# Substitutions in a minibinder against a Xanthomonadaceae transcriptional regulator

The target was a transcriptional regulator from Xanthomonadaceae, or possibly one domain of it.

Target sequence: MVLTIGINMVFTIPMNPVEHAIEILGSAAALARACHQKPQAITRWRRSGRVPAHHAAAIESATGGTVSRHALRPDVFGAASDTQEVA

Starting minibinder: MSRHRRLSRREAEAVIRELRRRLREERGLDDAEDEDVQIRIFGIFYRALEEEAGLDEDIEDRFDRYFSKQELGSLSEFIDAMEEFAERLVNGQ

The two are predicted to dock like this:
Amino acid sequence: MVLTIGINMVFTIPMNPVEHAIEILGSAAALARACHQKPQAITRWRRSGRVPAHHAAAIESATGGTVSRHALRPDVFGAASDTQEVA
Amino acid sequence: MSRHRRLSRREAEAVIRELRRRLREERGLDDAEDEDVQIRIFGIFYRALEEEAGLDEDIEDRFDRYFSKQELGSLSEFIDAMEEFAERLVNGQ
């Protein structure tokens, strides 16, 4: 993850995969719609950084693979191989 | 295990007091039919719950179960439902 400055988009700090999916999809409501969920469900997911496992594939697909099911539920699908190198 | 955590009356009153305080400070909540506005309102309530009573999986599951059944389209409807939910937590429901 990288810090983004000078663009009027967002601050980008290392963030949980749910927040990353929201950024890609454009809004928390867009994430809820991609999963066919009501707004209240998103509040819990944003706080935890986790989604129910059966939604992980839908989110992976909706984000074009950028947020993988392994990032969303490593306890179910195994850890992602993605490594952020900061150096 | 299957027993529901109960809030004290004092805790429930503190949650609702904090909810109302935060809602008064927030701008842009007048279009409460908009899903992004609804998510903001729920986030404010979640924070009030966390700060004044604490959250655990039991309360979060009851939150999801209760609010999944609601059809809410105005700020007053959200507040009424959130007060009812707090009362249900006092009653172990």

All structures and effects on binding described here were predicted by computation, not measured.

## Step 1: Asp61 to Glu

Asp61, on the binder's third helix, formed a salt bridge with target Arg44 and was changed to Glu. Predicted binding was reduced, and the starting sequence remained the working design. The variant could not be placed reliably on the target. Since the charge was preserved, the extra length may have been the problem.

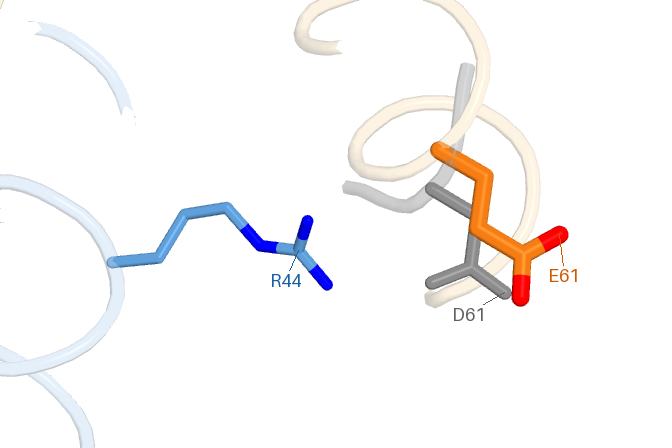
Asp61 to Glu beside target Arg44, with the old side chain gray, the new one orange and target residues blue. In every panel, a dashed line is a polar contact in that particular model; the description keeps to bonds found in a majority of the models.

## Step 2: Gly43 to Pro

Gly43, in the binder's second helix, only grazed target Thr43. With Pro in its place the design ranked far worse and was dropped. No dependable binding mode emerged. Proline lacks the amide hydrogen that a helical backbone needs, so it probably distorted this helix.

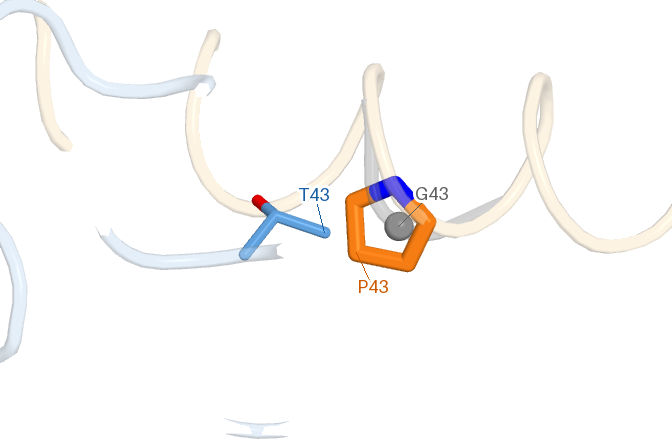
Gly43 to Pro near target Thr43.

## Step 3: Glu25 to Ala and Arg47 to Asp

Two binder residues changed together, Glu25 in the first helix and Arg47 in the second, and neither had a persistent contact with the target. Predicted binding improved, making this the working design. The new residues made no lasting contacts either. Removing a positive charge near the target's own Arg47 may have helped, but the two substitutions were never tested separately.

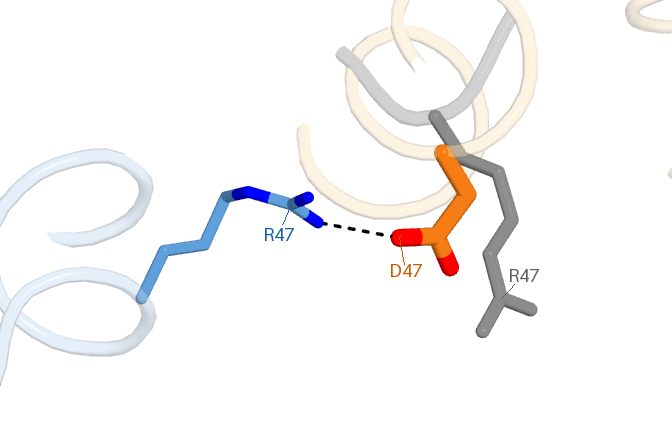
Binder Arg47 to Asp, shown with target Arg47.

## Step 4: Leu55 to Met

Leu55, in a binder loop, brushed target Arg47 and was replaced with Met. The modelled interaction got weaker, so Leu stayed. The variant's position on the target was uncertain, and so marginal a contact offered little explanation.

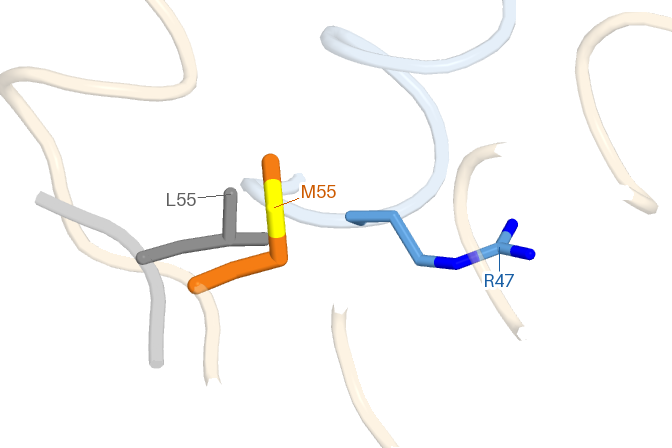
Leu55 to Met near target Arg47.

## Step 5: Tyr46 to Leu

Tyr46, on the binder's second helix, lay against target Thr43 and Arg47. Substituting Leu was expected to enhance affinity, and the change was carried forward. Leu46 kept only the Arg47 contact, but its neighbours adjusted. Binder Phe42 reached target Thr43, Ile39 gained a backbone hydrogen bond to that threonine, and Glu35 met target Ala29 as Ile39 left it. The smaller side chain seemed to let the helix settle more favorably.

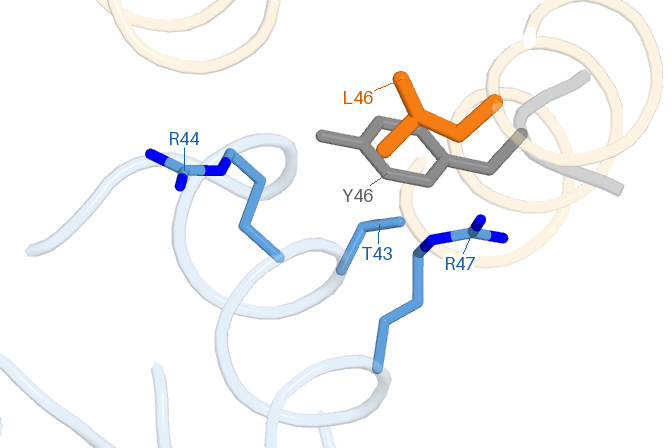
Tyr46 to Leu with target Thr43, Arg44 and Arg47.

## Step 6: Glu60 to Lys

Glu60, on the binder's third helix, rested against target Arg44 and formed a salt bridge with it. Its charge was reversed by a change to Lys. This variant ranked better and became the working design. Lys60 still lay along Arg44, now with like charges close together, and binder Leu46 also came into contact with that arginine. The added packing may have compensated, but the contacts did not really explain why losing a salt bridge helped.

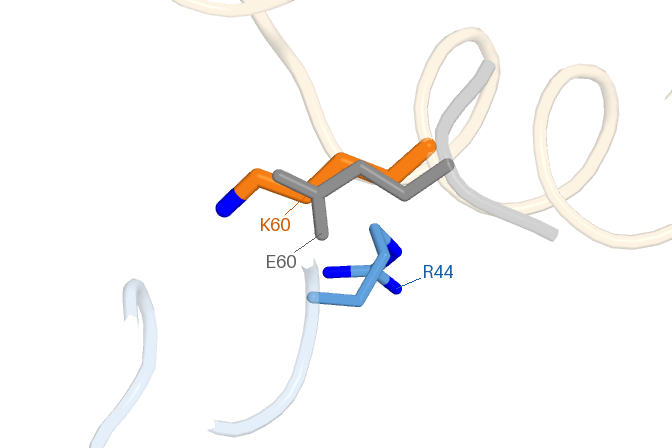
Glu60 to Lys beside target Arg44.

## Step 7: Gly43 to Asp

Binder Gly43, now lightly touching target Thr43 and Arg47, was changed to Asp. Predicted binding was reduced and Gly was retained, even though Asp43 made both a salt bridge and a backbone hydrogen bond with target Arg47. Taken with the proline result, this suggested that the helix sat too close to the target here to take a side chain comfortably.

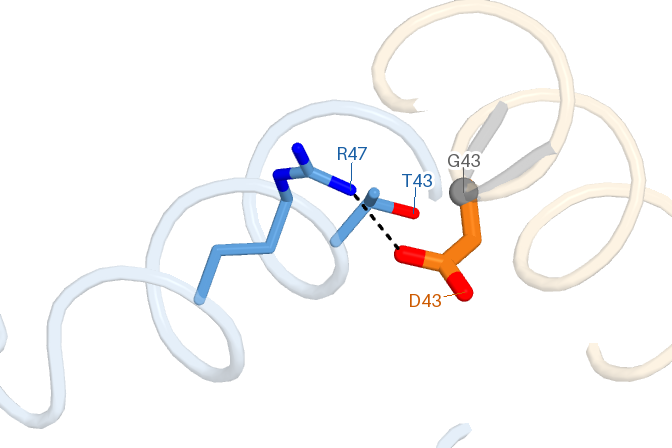
Gly43 to Asp with target Thr43 and Arg47.

## Step 8: Glu35 to Leu

Glu35, on the binder's second helix, touched target Ala29 and Pro39 and paired with target Arg33. When it became Leu, the modelled interaction got stronger, and the substitution was kept. Leu35 gave up the salt bridge but held on to Ala29 and Pro39. Both are nonpolar, so covering them with a hydrophobic side chain was probably worth more than the ion pair.

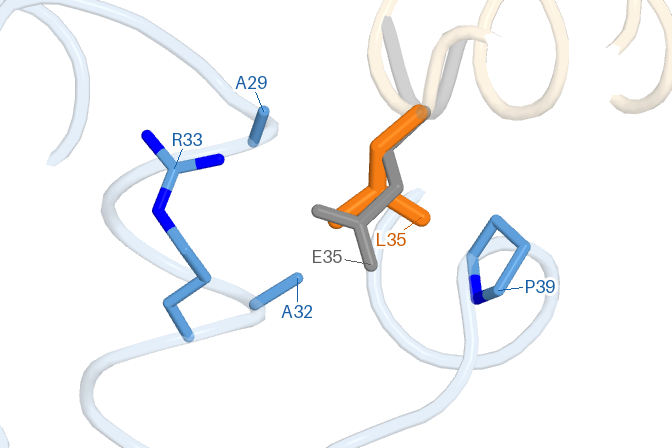
Glu35 to Leu with target Ala29, Ala32, Arg33 and Pro39.

## Step 9: Phe63 to Val

Phe63, on the binder's third helix, leaned on target Gln40 and Arg44 and was changed to Val. Predicted binding fell sharply, leaving the working design as it was. Val63 scarcely reached Gln40, and binder Leu46 and Asp64 lost their packing against Arg44. New salt bridges from binder Glu57 and Asp61 to Arg44 did not compensate. The large ring had apparently organized the packing around that arginine.

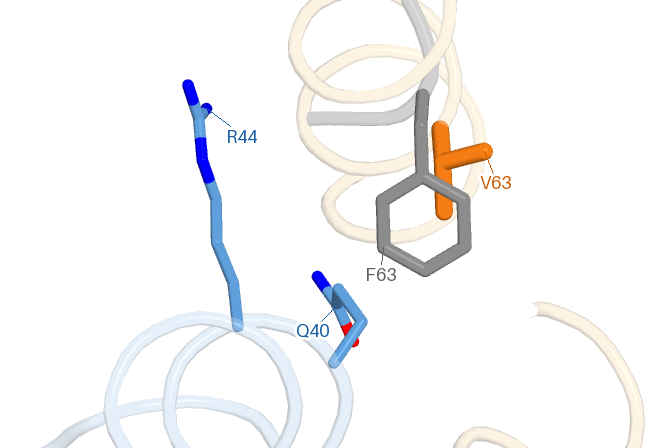
Phe63 to Val with target Gln40 and Arg44.

## Step 10: Glu71 to Asp

Glu71, in the loop after the binder's third helix, made a salt bridge with target Lys38. Shortening it to Asp was expected to reduce affinity greatly, and Glu stayed. The variant had no well-defined placement. Asp may have been too short to reach the lysine.

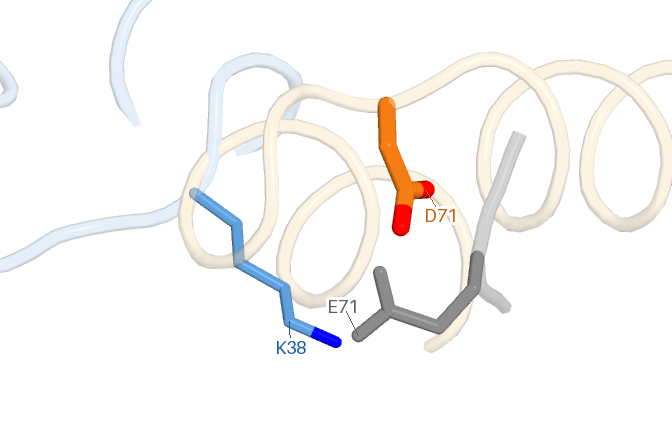
Glu71 to Asp near target Lys38, with the variant superposed on the earlier design's pose.

## Step 11: Phe42 to Leu

Phe42, on the binder's second helix, covered target Pro39, Gln40 and Thr43. The Leu variant ranked far worse and was set aside. Leu42 touched the same residues, but binder Phe67 lost its backbone hydrogen bond to target Gln40. Leucine probably filled the space less completely than the ring did.

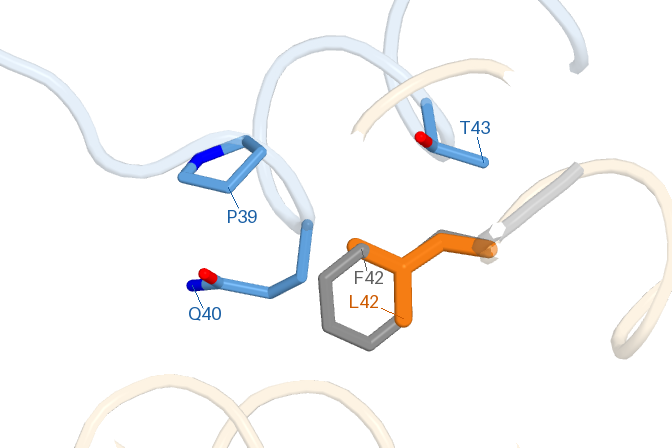
Phe42 to Leu with target Pro39, Gln40 and Thr43.

## Step 12: Phe42 to Tyr and Lys60 to Arg

Binder Phe42, over target Pro39, Gln40 and Thr43, became Tyr, while binder Lys60, alongside target Arg44, became Arg. The modelled interaction got much weaker, and neither change was kept. Both new residues retained the old contacts, but the hydrogen bond between binder Phe67 and target Gln40 was again lost. A poorly accommodated hydroxyl or a clash between arginines could have been responsible, and this step could not distinguish them.

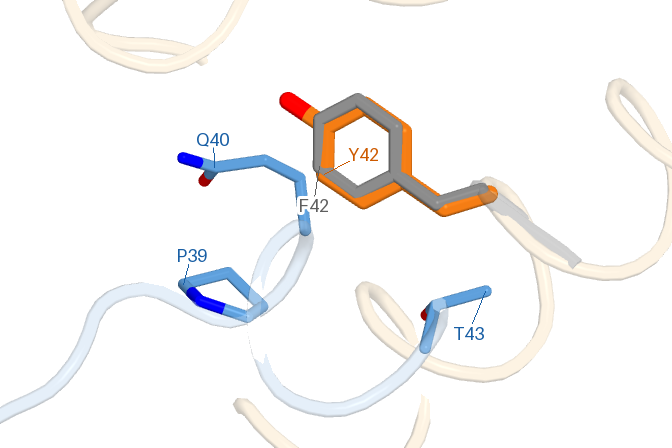
Phe42 to Tyr with target Pro39, Gln40 and Thr43.

## Step 13: Leu55 to Glu

Binder Leu55, still at the fringe of target Arg47, was changed to Glu. Predicted binding was greatly reduced, so Leu was retained. Glu55 found no stable partner on the target, and the bond from binder Phe67 to target Gln40 disappeared. As Met had also fared worse, Leu55 may have mattered mainly for supporting the binder's own fold.

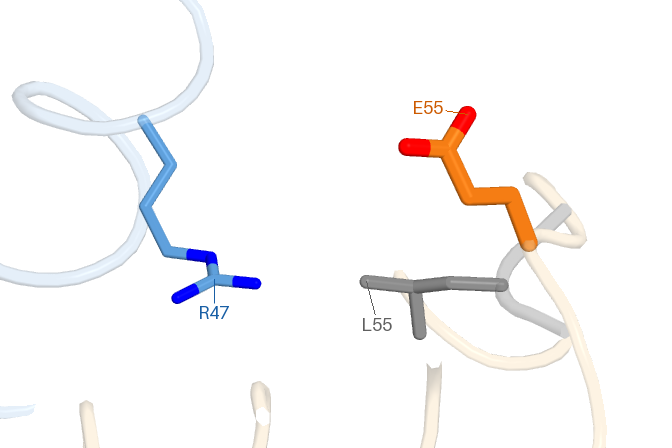
Leu55 to Glu near target Arg47.

## Step 14: Leu46 to Tyr

Binder Leu46, by now against target Arg44 and Arg47, was returned to Tyr. The design ranked worse, and Leu stayed. Tyr46 touched both arginines and Thr43, while binder Lys60 and Asp61 gained polar contacts with Arg44. However, binder Glu50 lost its salt bridge to target Arg47, and Phe67 its hydrogen bond to target Gln40. As in step 5, the bulkier residue seemed to compromise the fit elsewhere.

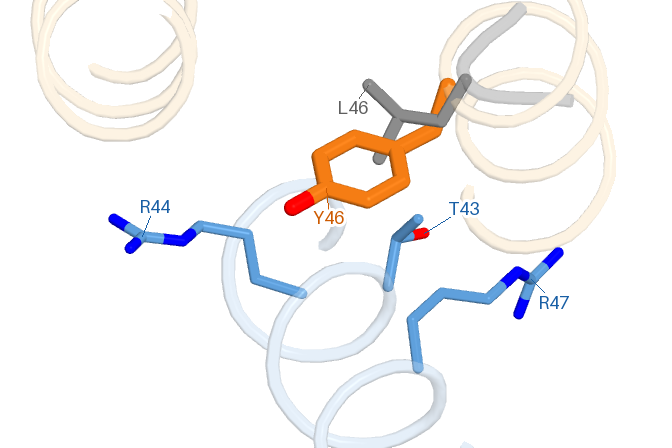
Leu46 to Tyr with target Thr43, Arg44 and Arg47.

## Step 15: Ile39 to Tyr and Lys60 to Gln

Binder Ile39, on the second helix, nestled among target Ala28, Pro39 and Ile42 and had a backbone hydrogen bond to Thr43. It became Tyr, and binder Lys60, next to target Arg44, became Gln. The pair was expected to reduce affinity severely and was discarded. No convincing complex was obtained. Tyr may have overfilled the nonpolar site, though a contribution from Gln60 could not be excluded.

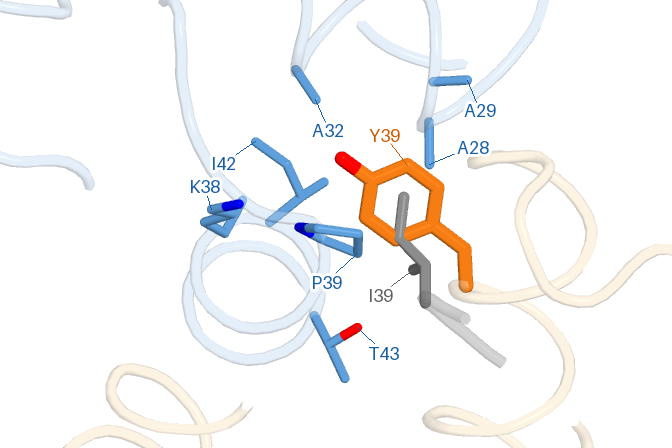
Ile39 to Tyr with target Ala28, Ala29, Ala32, Lys38, Pro39, Ile42 and Thr43.

## Step 16: Phe67 to Gln

Phe67, on the binder's third helix, rested on target Gln40 and made a backbone hydrogen bond to it. With Gln there, the modelled interaction got far weaker, and Phe was kept. The variant could not be positioned with confidence. A flexible polar side chain probably could not replace the ring's broad packing surface.

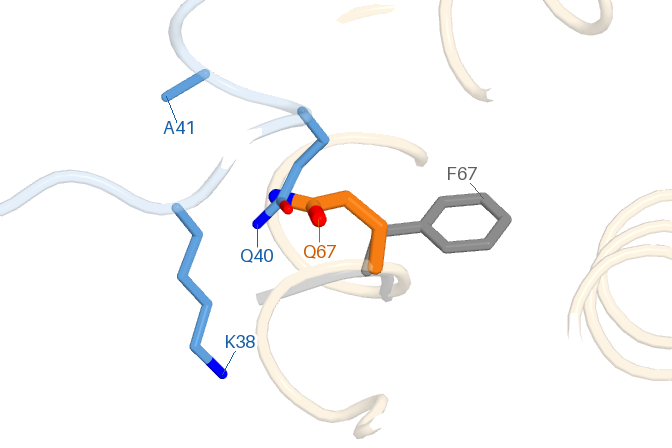
Phe67 to Gln with target Lys38, Gln40 and Ala41, the variant superposed on the earlier design's pose.

## The final design

The best design was the one reached in step 8, carrying Glu25 to Ala, Glu35 to Leu, Tyr46 to Leu, Arg47 to Asp and Glu60 to Lys. It ranked far better than the starting design, and its interface was predicted with confidence. In this model, binder Asp47 did form a salt bridge with target Arg47.

Final sequence: MSRHRRLSRREAEAVIRELRRRLRAERGLDDAEDLDVQIRIFGIFLDALEEEAGLDEDIKDRFDRYFSKQELGSLSEFIDAMEEFAERLVNGQ

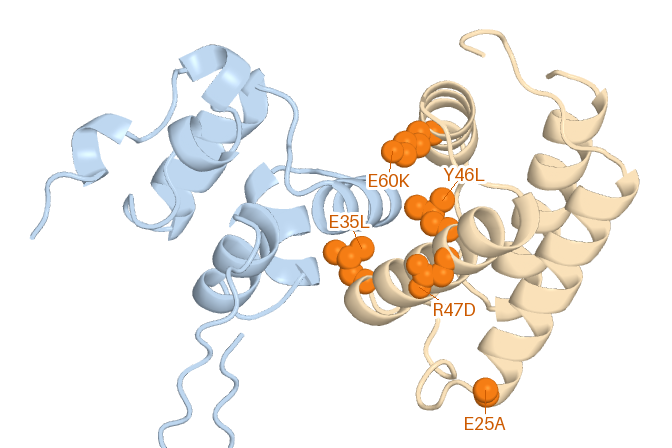
The final complex, with the target pale blue, the binder pale orange and side chains that differ from the start as orange spheres.

## What this target wants from a binder

The predictions favored close nonpolar packing from the binder's second and third helices. Leu35 and Ile39 covered the target patch around Ala28, Ala29 and Pro39, while Phe42, Phe63 and Phe67 surrounded target Gln40, and replacing any of those rings alone was very costly. Leu was preferred to Tyr at binder position 46, Gly to Pro or Asp at 43, and Leu to Met or Glu at 55.

Acidic binder residues met the target's basic side chains, with Asp47 and Glu50 at Arg47, Asp64 at Arg44 and Glu71 at Lys38. Length appeared to matter, since exchanging Asp and Glu was unfavorable at both 61 and 71. The predictions argued against shrinking the phenylalanines, putting proline in the second helix, or pursuing salt bridges for their own sake: adding one at position 43 accompanied a worse rank, whereas Leu35 and Lys60 each gave one up and ranked better.